Engineer: What is the target?

Analyst: An enoyl-CoA hydratase-related protein from Bradyrhizobium, possibly just one domain of it. The site runs along one of its strands and takes in the neighboring loops and a largely nonpolar patch.

Engineer: The target sequence is: MNFETVAVERRGNISWIFHNRPQVRNAESWQLLDEMDSALTDAVRDDAIRAIVFAGKGDHFSAGHDLKEAQATRAAFTVEQRYAYEERRYFDYALRIWDCPKPTIASVQGACVAGGFMVANMCDMVVASNDAFFADPVFRVSPRRRSKSWSTPGSWGCAWRVSSC

The starting design, a 91-residue minibinder, is: GKRTYYIRVNLLPPKEEKEFKLSDRLEEALKTIRKMLGMSDSEFDELIRLVRKKVKELYKEFKESGLSEEELKEDFRFRRFTVEVPFEVEN

Structure prediction before any mutation:
């Protein structure tokens, strides 16, 4: 399976699904979200895969929404349409991970922000390097995405560390 | 050098008070982490012990909360905790 914005690597019985836009800190374009969903579907359907790891190529897990693309989307819609579209796309994506029938793990280095934070938060477990940084700026920039999501701000107060060999 | 691991665990509430077992899903996730990090048997046993201890603490907290079974199920699905496993892997 060849994707443009996602990379998939099978390591034994584990499917590693990488955000693969390292040049833009793995910002989540709509194409990346679609490819992640396809990679997840493929991993779930593959009987040889027992667990799924979400990760990021390069220095970061994901810096979240592709702001350039989000601005273009917002220019094309009314305020109500923008909120519905963004909510639906990210909510549907989060639910796919949360409802995944196989165990999910986020392997985090560098930035894990906004939509990247959402991916990590929906996984069963997170393993983080000592340089990992977690933030959910959605609370700060959109009332529709405030504290009433089923992820709470305080649940990510821990420091994450993984020593490299 | 030492490795420090930080794990966030999603838990479903146990159905009975006397059962403080990790789900098959959580056990598989922990085994996957063991493979990712190259944990020894003793390191993995300590991780499991700490996770089970925390699960027990959360279940006790929920039992004492007075929440209904449905409220516990909803709260527990979103409850998260961190286990810090400060152990060392020698070169």
């Amino acid at each position: 399976m060849n994707f443009e914005t996602v990379a998939v690597e099978r390591r034994g019985n584990i499917s590693w699904i990488f955000h693969n836009r390292p040049q833009v800190r793995n910002a989540e374009s709509w194409q990346l979200l679609d490819e992640m969903d396809s990679a997840l579907t493929d991993a779930v359907r593959d009987d040889a895969i027992r667990a799924i790891v979400f990760a990021g190529k390069g220095d970061h897990f994901s810096a979240g929404h592709d702001l350039k693309e989000a601005q273009a989307t917002r220019a094309a819609f009314t305020v109500e349409q923008r909120y519905a579209y963004e909510e639906r796309r990210y909510f549907d994506y989060a639910l796919r991970i949360w409802d995944c029938p196989k165990p999910t793990i986020a392997s985090v280095q560098g930035a894990c922000v906004a939509g990247g934070f959402m991916v990590a938060n929906m996984c069963d477990m997170v393993v983080a390097s000592n340089d990992a940084f977690f933030a959910d700026p959605v609370f700060r920039v959109s009332p529709r995405r405030r504290s009433k999501s089923w992820s709470t701000p305080g649940s990510w107060g821990c420091a994450w560390r993984v020593s490299s060999c | 050098g030492k490795r420090t691991y930080y794990i966030r665990v999603n838990l479903l509430p146990p159905k009975e008070e006397k059962e403080f077992k990790l789900s098959d899903r959580l056990e598989e996730a922990l085994k996957t982490i063991r493979k990712m990090l190259g944990m020894s048997d003793s390191e993995f046993d300590e991780l499991i012990r700490l996770v089970r201890k925390k699960v027990k603490e959360l279940y006790k907290e929920f039992k004492e909360s007075g929440l209904s079974e449905e409220e516990l199920k909803e709260d527990f699905r979103f409850r998260r905790f961190t286990v810090e496993v400060p152990f060392e892997v020698e070169n």

How do they meet?

Analyst: The binder's first strand lies beside the target's D124 and M125, while its first helix covers the target's I14, W16, P103 and I105. Every structure and binding outcome here is computed, not measured.

Engineer: Up, down or flat: how does Y6T, in the binder's first strand, affect binding?

Analyst: Up, in the prediction. Tyrosine only grazes the target's V126, V127 and A128, whereas T6 makes a backbone hydrogen bond with A128. The pose shifts, and binder R8 gains contact with target V126 as binder I7 leaves target M125. Threonine suits strands and probably helps the two backbones pair. This variant becomes the parent sequence.

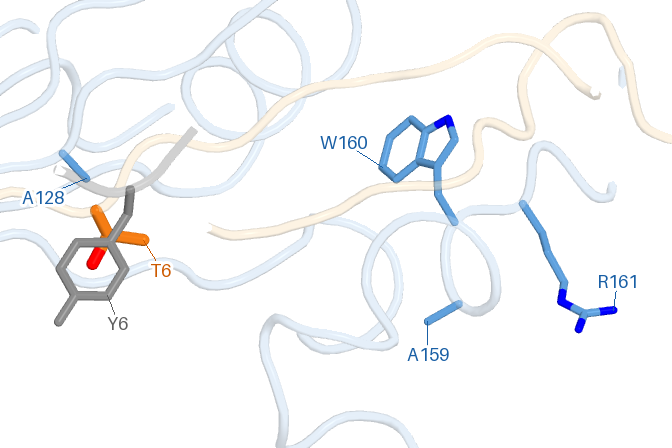
Y6T near target A128 and W160, with the old side chain gray, the new one orange and target residues blue. Throughout, dashed lines are the polar contacts of just the one model drawn; the discussion ignores those that don't recur across predictions.

Engineer: True or false: compared with the parent sequence, R25H in the first helix changes binding very little.

Analyst: False; predicted binding deteriorates. Arginine hydrogen-bonds to the target backbone at C100, P101 and K102 and forms a salt bridge with D124. Histidine makes a hydrogen bond to D124 but loses those backbone bonds, probably for lack of reach. Binder N10 also loses its bonds to target C123 and D124.

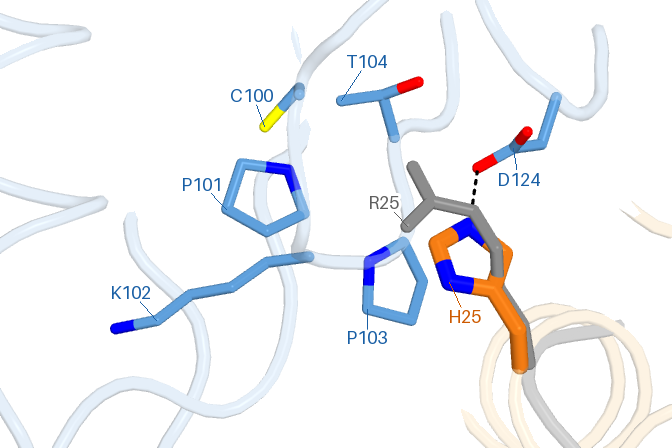
R25H beside target C100, P101, K102 and D124.

Engineer: Can M36Q, further along that helix, be regarded as beneficial?

Analyst: No, it is predicted to be detrimental. Methionine rests against the target's W16, V53, I105 and V127. Glutamine hydrogen-bonds to the target's W16 and R11 backbone but leaves the other three. The new polar bonds apparently cannot repay the lost nonpolar packing.

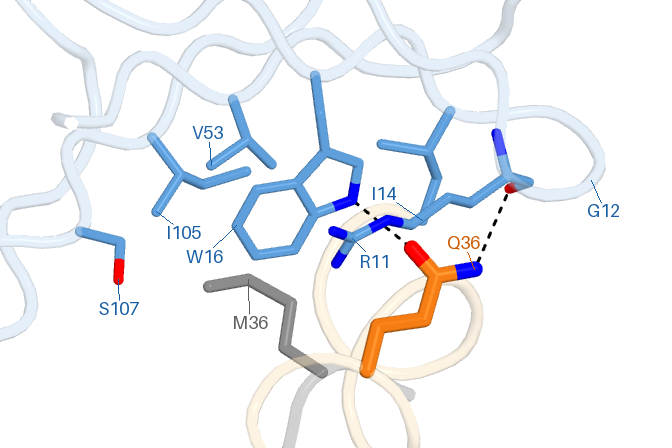
M36Q among target R11, W16, V53 and I105.

Engineer: Does L26Y, also in the helix, strengthen the binder's hold?

Analyst: No, modelled binding stays roughly where it was. Leucine and tyrosine both lie against the target's D124 and M125, so the ring seems to fit without adding much. The parent sequence keeps leucine.

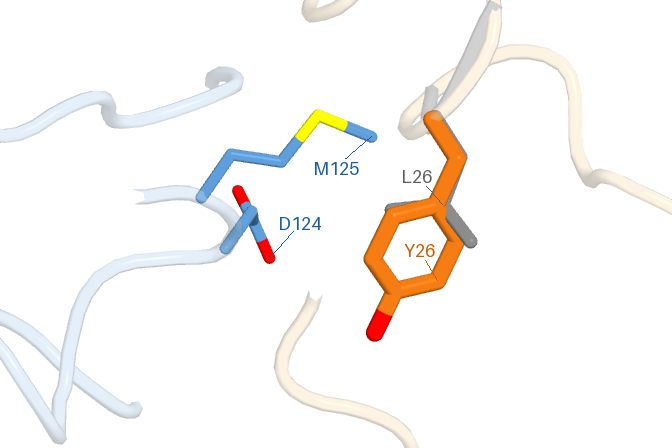
L26Y next to target D124 and M125.

Engineer: Weaker or stronger: the binder with L12M, in the loop after the first strand?

Analyst: Neither, by the prediction. Methionine contacts the target's W98 as leucine does, and one nonpolar chain seems as good as the other there. The swap is not carried forward.

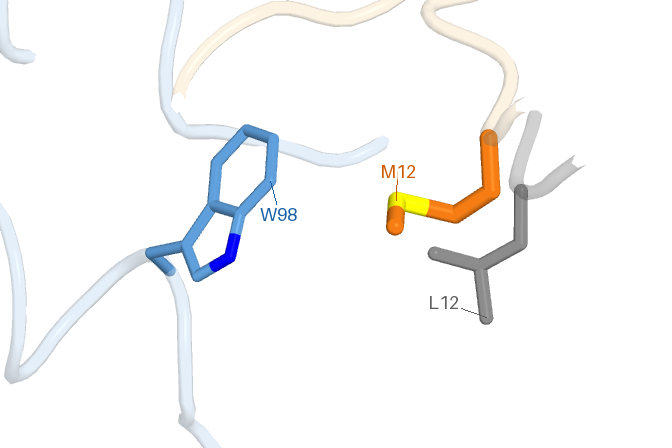
L12M beside target W98.

Engineer: Does Y5W, in the strand, send binding up, down or leave it flat?

Analyst: Down, as modelled. Tyrosine touches the target's V127, and tryptophan spreads over V127, A128 and S129 as the pose shifts. The contacts don't explain the decline, but they show that touching more residues need not help.

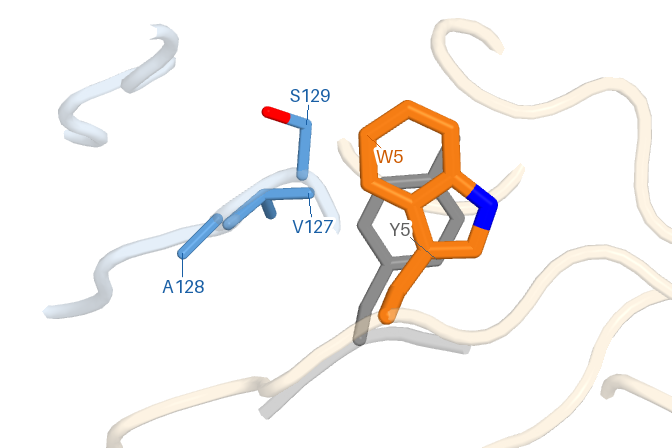
Y5W along target V127, A128 and S129.

Engineer: True or false: L37Y, in the helix, makes little difference.

Analyst: False; binding is expected to worsen. Tyrosine keeps leucine's contact with target V127 and adds a hydrogen bond to target S107. However, binder R8, L26 and M36 lose contact with target V126, D124 and V127, respectively. The larger ring may be nudging the binder out of place.

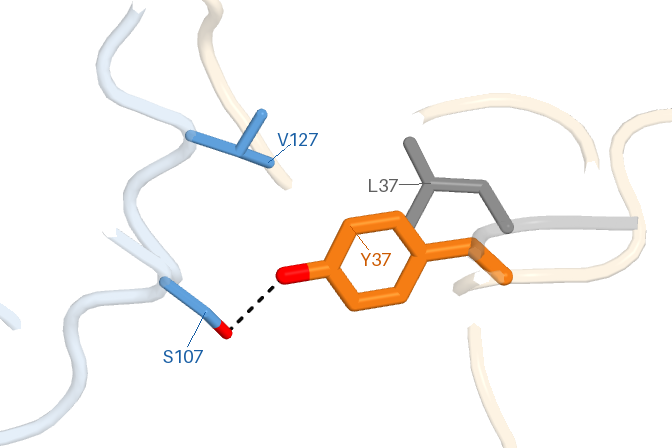
L37Y near target S107 and V127.

Engineer: Is V9P, in the strand, a beneficial swap?

Analyst: No, the prediction has it as harmful. Valine sits against target M125, while proline finds no stable contact. The strand pairing also slips: binder T6 bonds with target V126 instead of A128, and binder R8 loses its backbone bond to V126. Proline's constrained backbone and missing amide hydrogen probably disrupt the strand.

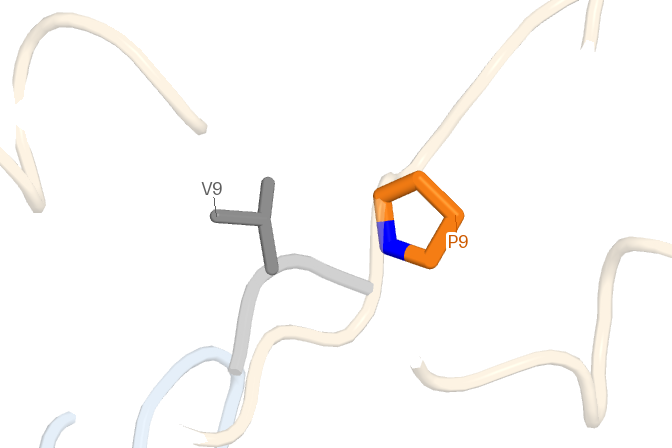
V9P, with the old binder laid onto the new pose and no target residue close enough to draw.

Engineer: Does R80F, in a later binder loop, tighten the grip on the target?

Analyst: No, predicted binding gets weaker. Arginine lies against the target's W98 and hydrogen-bonds to the backbone of C123. Phenylalanine loses both and only brushes target N121. Its ring has no hydrogen-bond donor, which likely matters beside that backbone.

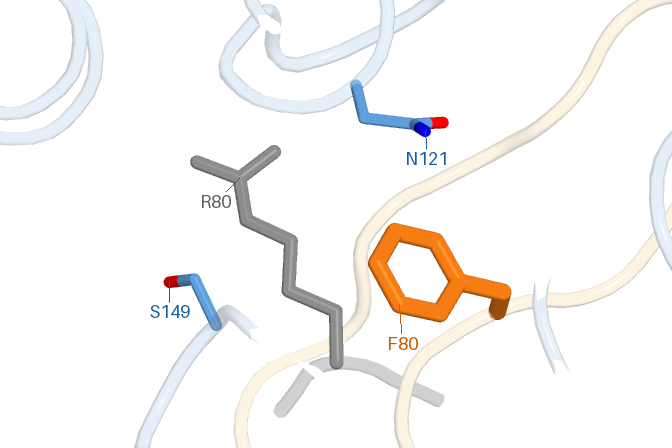
R80F near target N121 and S149, with the old binder laid onto the new pose.

Engineer: Weaker or stronger with R25V?

Analyst: Much weaker, in the model. Valine retains only the contact with target P103, giving up the backbone bonds to C100, P101 and K102 and the D124 salt bridge. Binder R80 also loses its bond to target C123. A short nonpolar side chain can replace none of arginine's polar bonds, which probably accounts for the large drop.

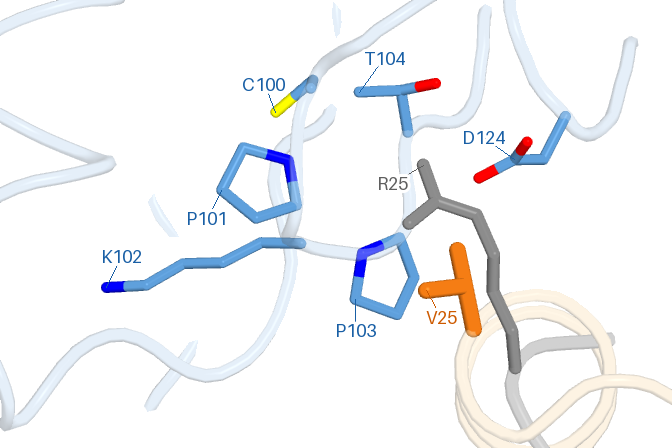
R25V beside target C100, K102, P103 and D124.

Engineer: Up, down or flat for L12R?

Analyst: Up, according to the prediction. Arginine keeps leucine's packing against target W98 and adds a hydrogen bond to that residue's backbone. With the shift in pose, binder Y5 reaches target S129 and binder I7 regains target M125, though binder M36 and L37 leave target V127. Since methionine offered packing alone and made no difference, the added bond plausibly helps. The parent sequence is now Y6T/L12R.

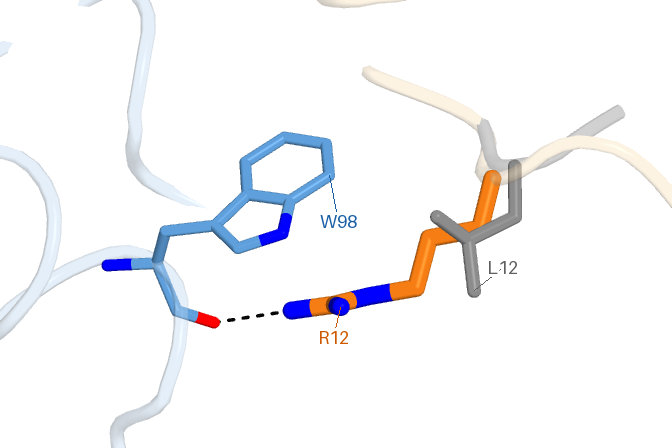
L12R beside target W98.

Engineer: True or false: R25Y changes binding very little against this parent sequence.

Analyst: False; computed binding deteriorates sharply. Tyrosine touches only target P103, and arginine's bonds to target C100, K102 and D124 disappear. Tyrosine is large, so size alone doesn't seem to meet this position's needs.

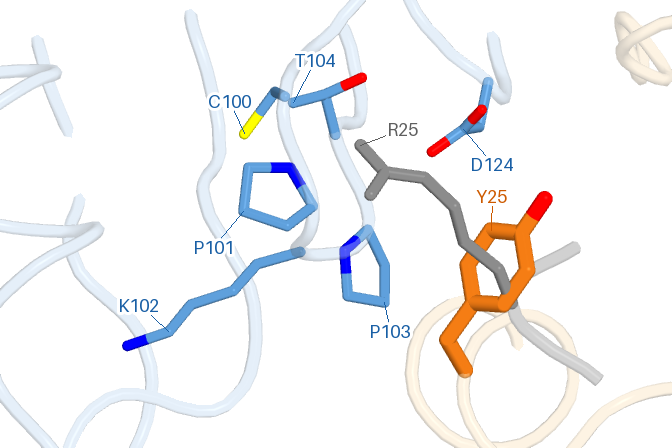
R25Y beside target C100, K102, P103 and D124.

Engineer: Can R8N, in the strand, be counted as helpful?

Analyst: No, it is expected to hurt. Arginine hydrogen-bonds to target N121 and lies against W156. Asparagine keeps the backbone bond with target V126 and touches W160, but seems too short to reach N121. Nearby, binder T6 loses its bond with target A128, and binder Y5 leaves target V127 and S129.

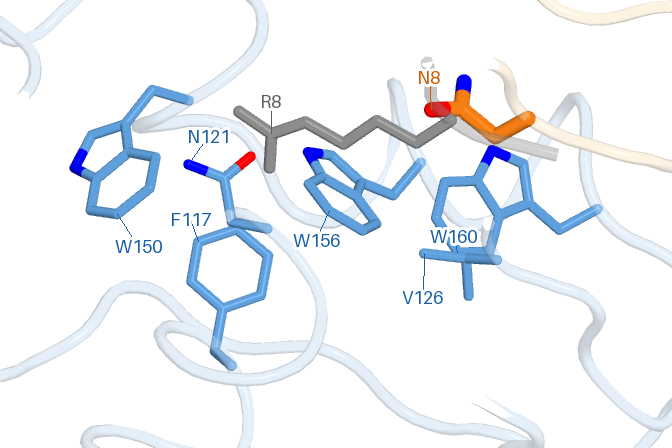
R8N among target N121, V126, W156 and W160.

Engineer: Does R25H strengthen binding now that the parent sequence carries L12R?

Analyst: No, predicted binding gets far weaker. Histidine contacts the target's K102, P103 and D124 and again hydrogen-bonds to D124, but arginine's salt bridge and its backbone bonds to C100 and K102 are gone. One bond from a shorter, mostly neutral side chain appears a poor substitute for that network.

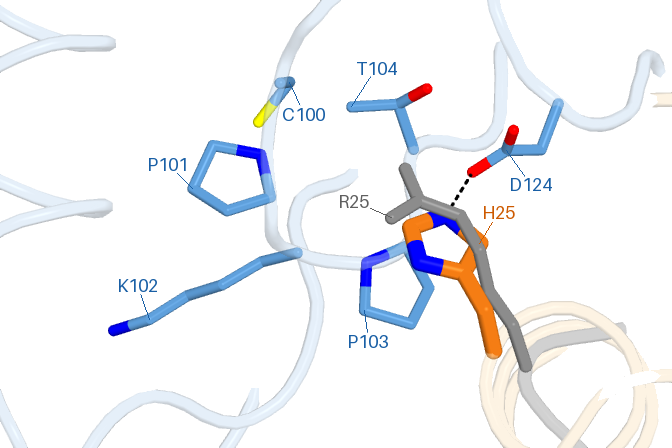
R25H in the Y6T/L12R binder, beside target C100, K102, P103 and D124.

Engineer: Weaker or stronger with M36I?

Analyst: Weaker, as computed. Isoleucine touches the target's W16, V53 and I105 just as methionine does, so the local contacts don't explain it. The pose shifts, and binder Y5 loses target V127 and S129. Taken with M36Q, this suggests the patch prefers a chain that is both nonpolar and flexible.

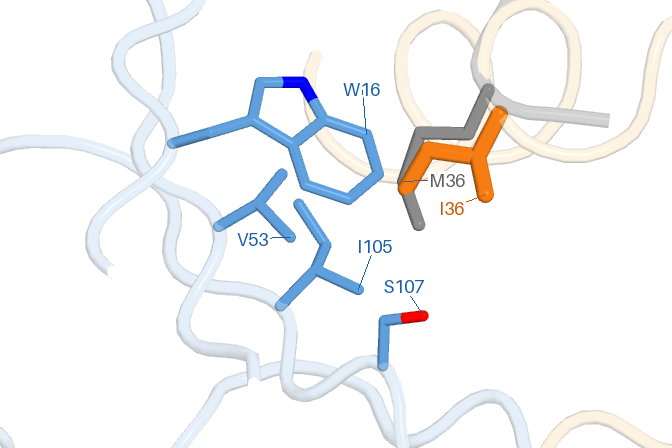
M36I against target W16, V53 and I105.

Engineer: Up, down or flat with I7F, in the strand?

Analyst: The prediction is down. Isoleucine rests on target M125, whereas phenylalanine contacts V127 instead, and binder L26 loses target D124. The ring may be too bulky for isoleucine's place next to M125.

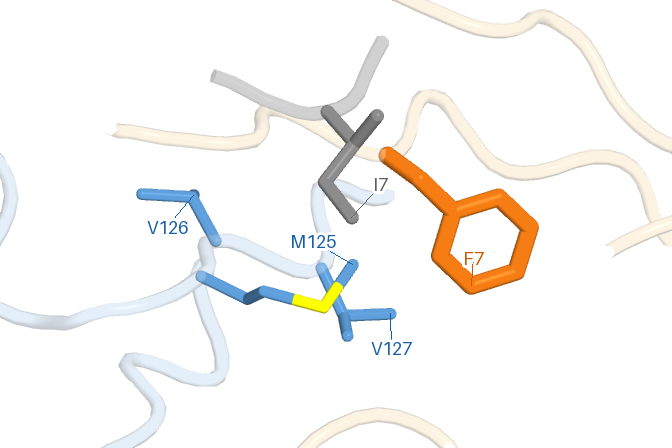
I7F along target M125, V126 and V127.

Engineer: True or false: R8K leaves binding nearly unchanged.

Analyst: True, in the prediction. Lysine preserves the hydrogen bond to target N121 and the backbone bond with V126, and lies against W150 in place of W156. Unlike asparagine, it is long and positively charged, which seems to be enough. The parent sequence keeps arginine.

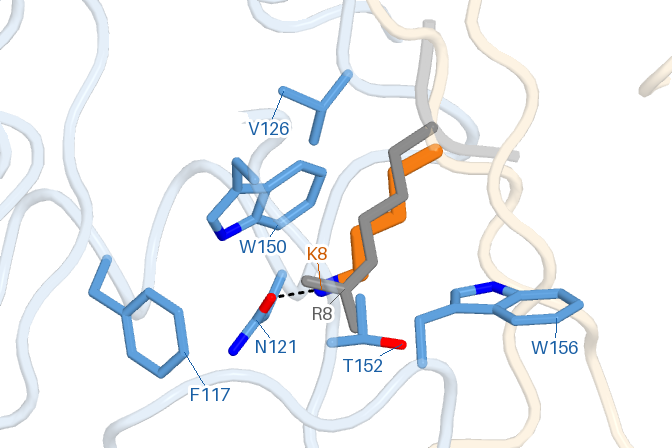
R8K among target N121, V126, W150 and W156.

Engineer: Can E28M, in the helix, be regarded as beneficial?

Analyst: No, it is modelled as detrimental. Both side chains touch target P103, but only glutamate forms a salt bridge with target R50. Binder M36 and L37 regain target V127 while binder I7 and L26 lose contacts, so the missing charge pair is a likely cause.

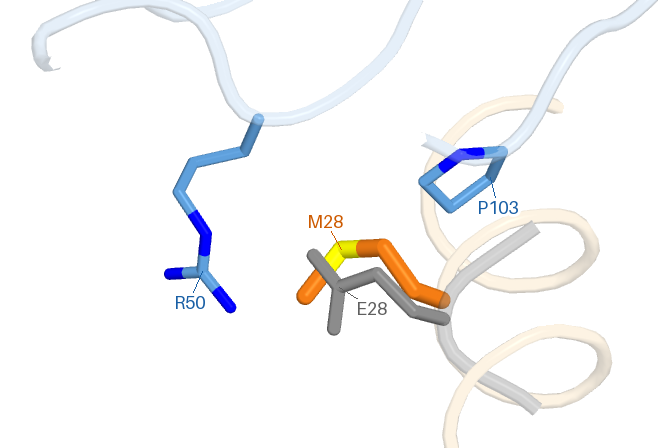
E28M near target R50 and P103.

Engineer: Which design comes out best overall?

Analyst: Y6T/L12R, which is predicted to bind far better than the starting design, with a confidently modelled interface.

Its sequence is: GKRTYTIRVNLRPPKEEKEFKLSDRLEEALKTIRKMLGMSDSEFDELIRLVRKKVKELYKEFKESGLSEEELKEDFRFRRFTVEVPFEVEN

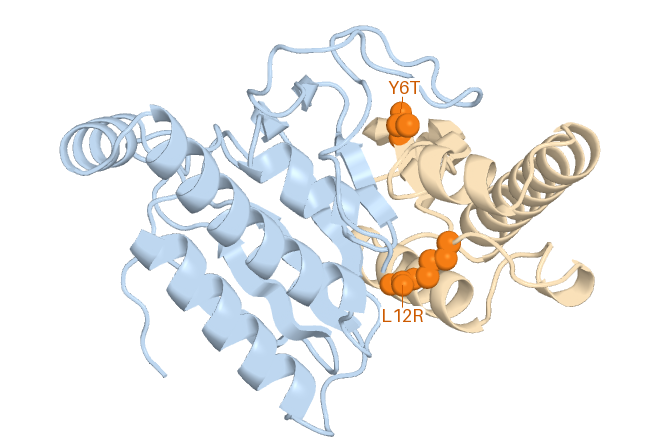
The final complex, with the target pale blue, the binder pale orange and the Y6T and L12R side chains as orange spheres.

Engineer: So what does this target want from a binder?

Analyst: The predictions favor a strand that pairs with the target's own, through binder T6, R8 and N10 bonding to target A128, V126 and D124. Threonine suits binder position 6, and position 8 takes arginine or lysine to reach target N121.

They also favor arginine wherever the binder meets the backbone of the target's W98 to D124 stretch at positions 12, 25 and 80. Binder R25 is the most sensitive of the positions tried, bonding to target C100 and K102 while pairing with D124. Binder E28 supplies a negative partner for target R50.

The nonpolar part of the site is covered by binder I7, V9, L26, A29, L30, T32 and I33, mainly around target M125 and I105, with methionine preferred at position 36 beside target W16 and V53. Not all of those positions are tested, and position 26 tolerates tyrosine. The predictions argue against proline within the strand, bulkier aromatics at binder positions 5, 7 and 37, and trading away nonpolar packing or a salt bridge for an isolated new contact.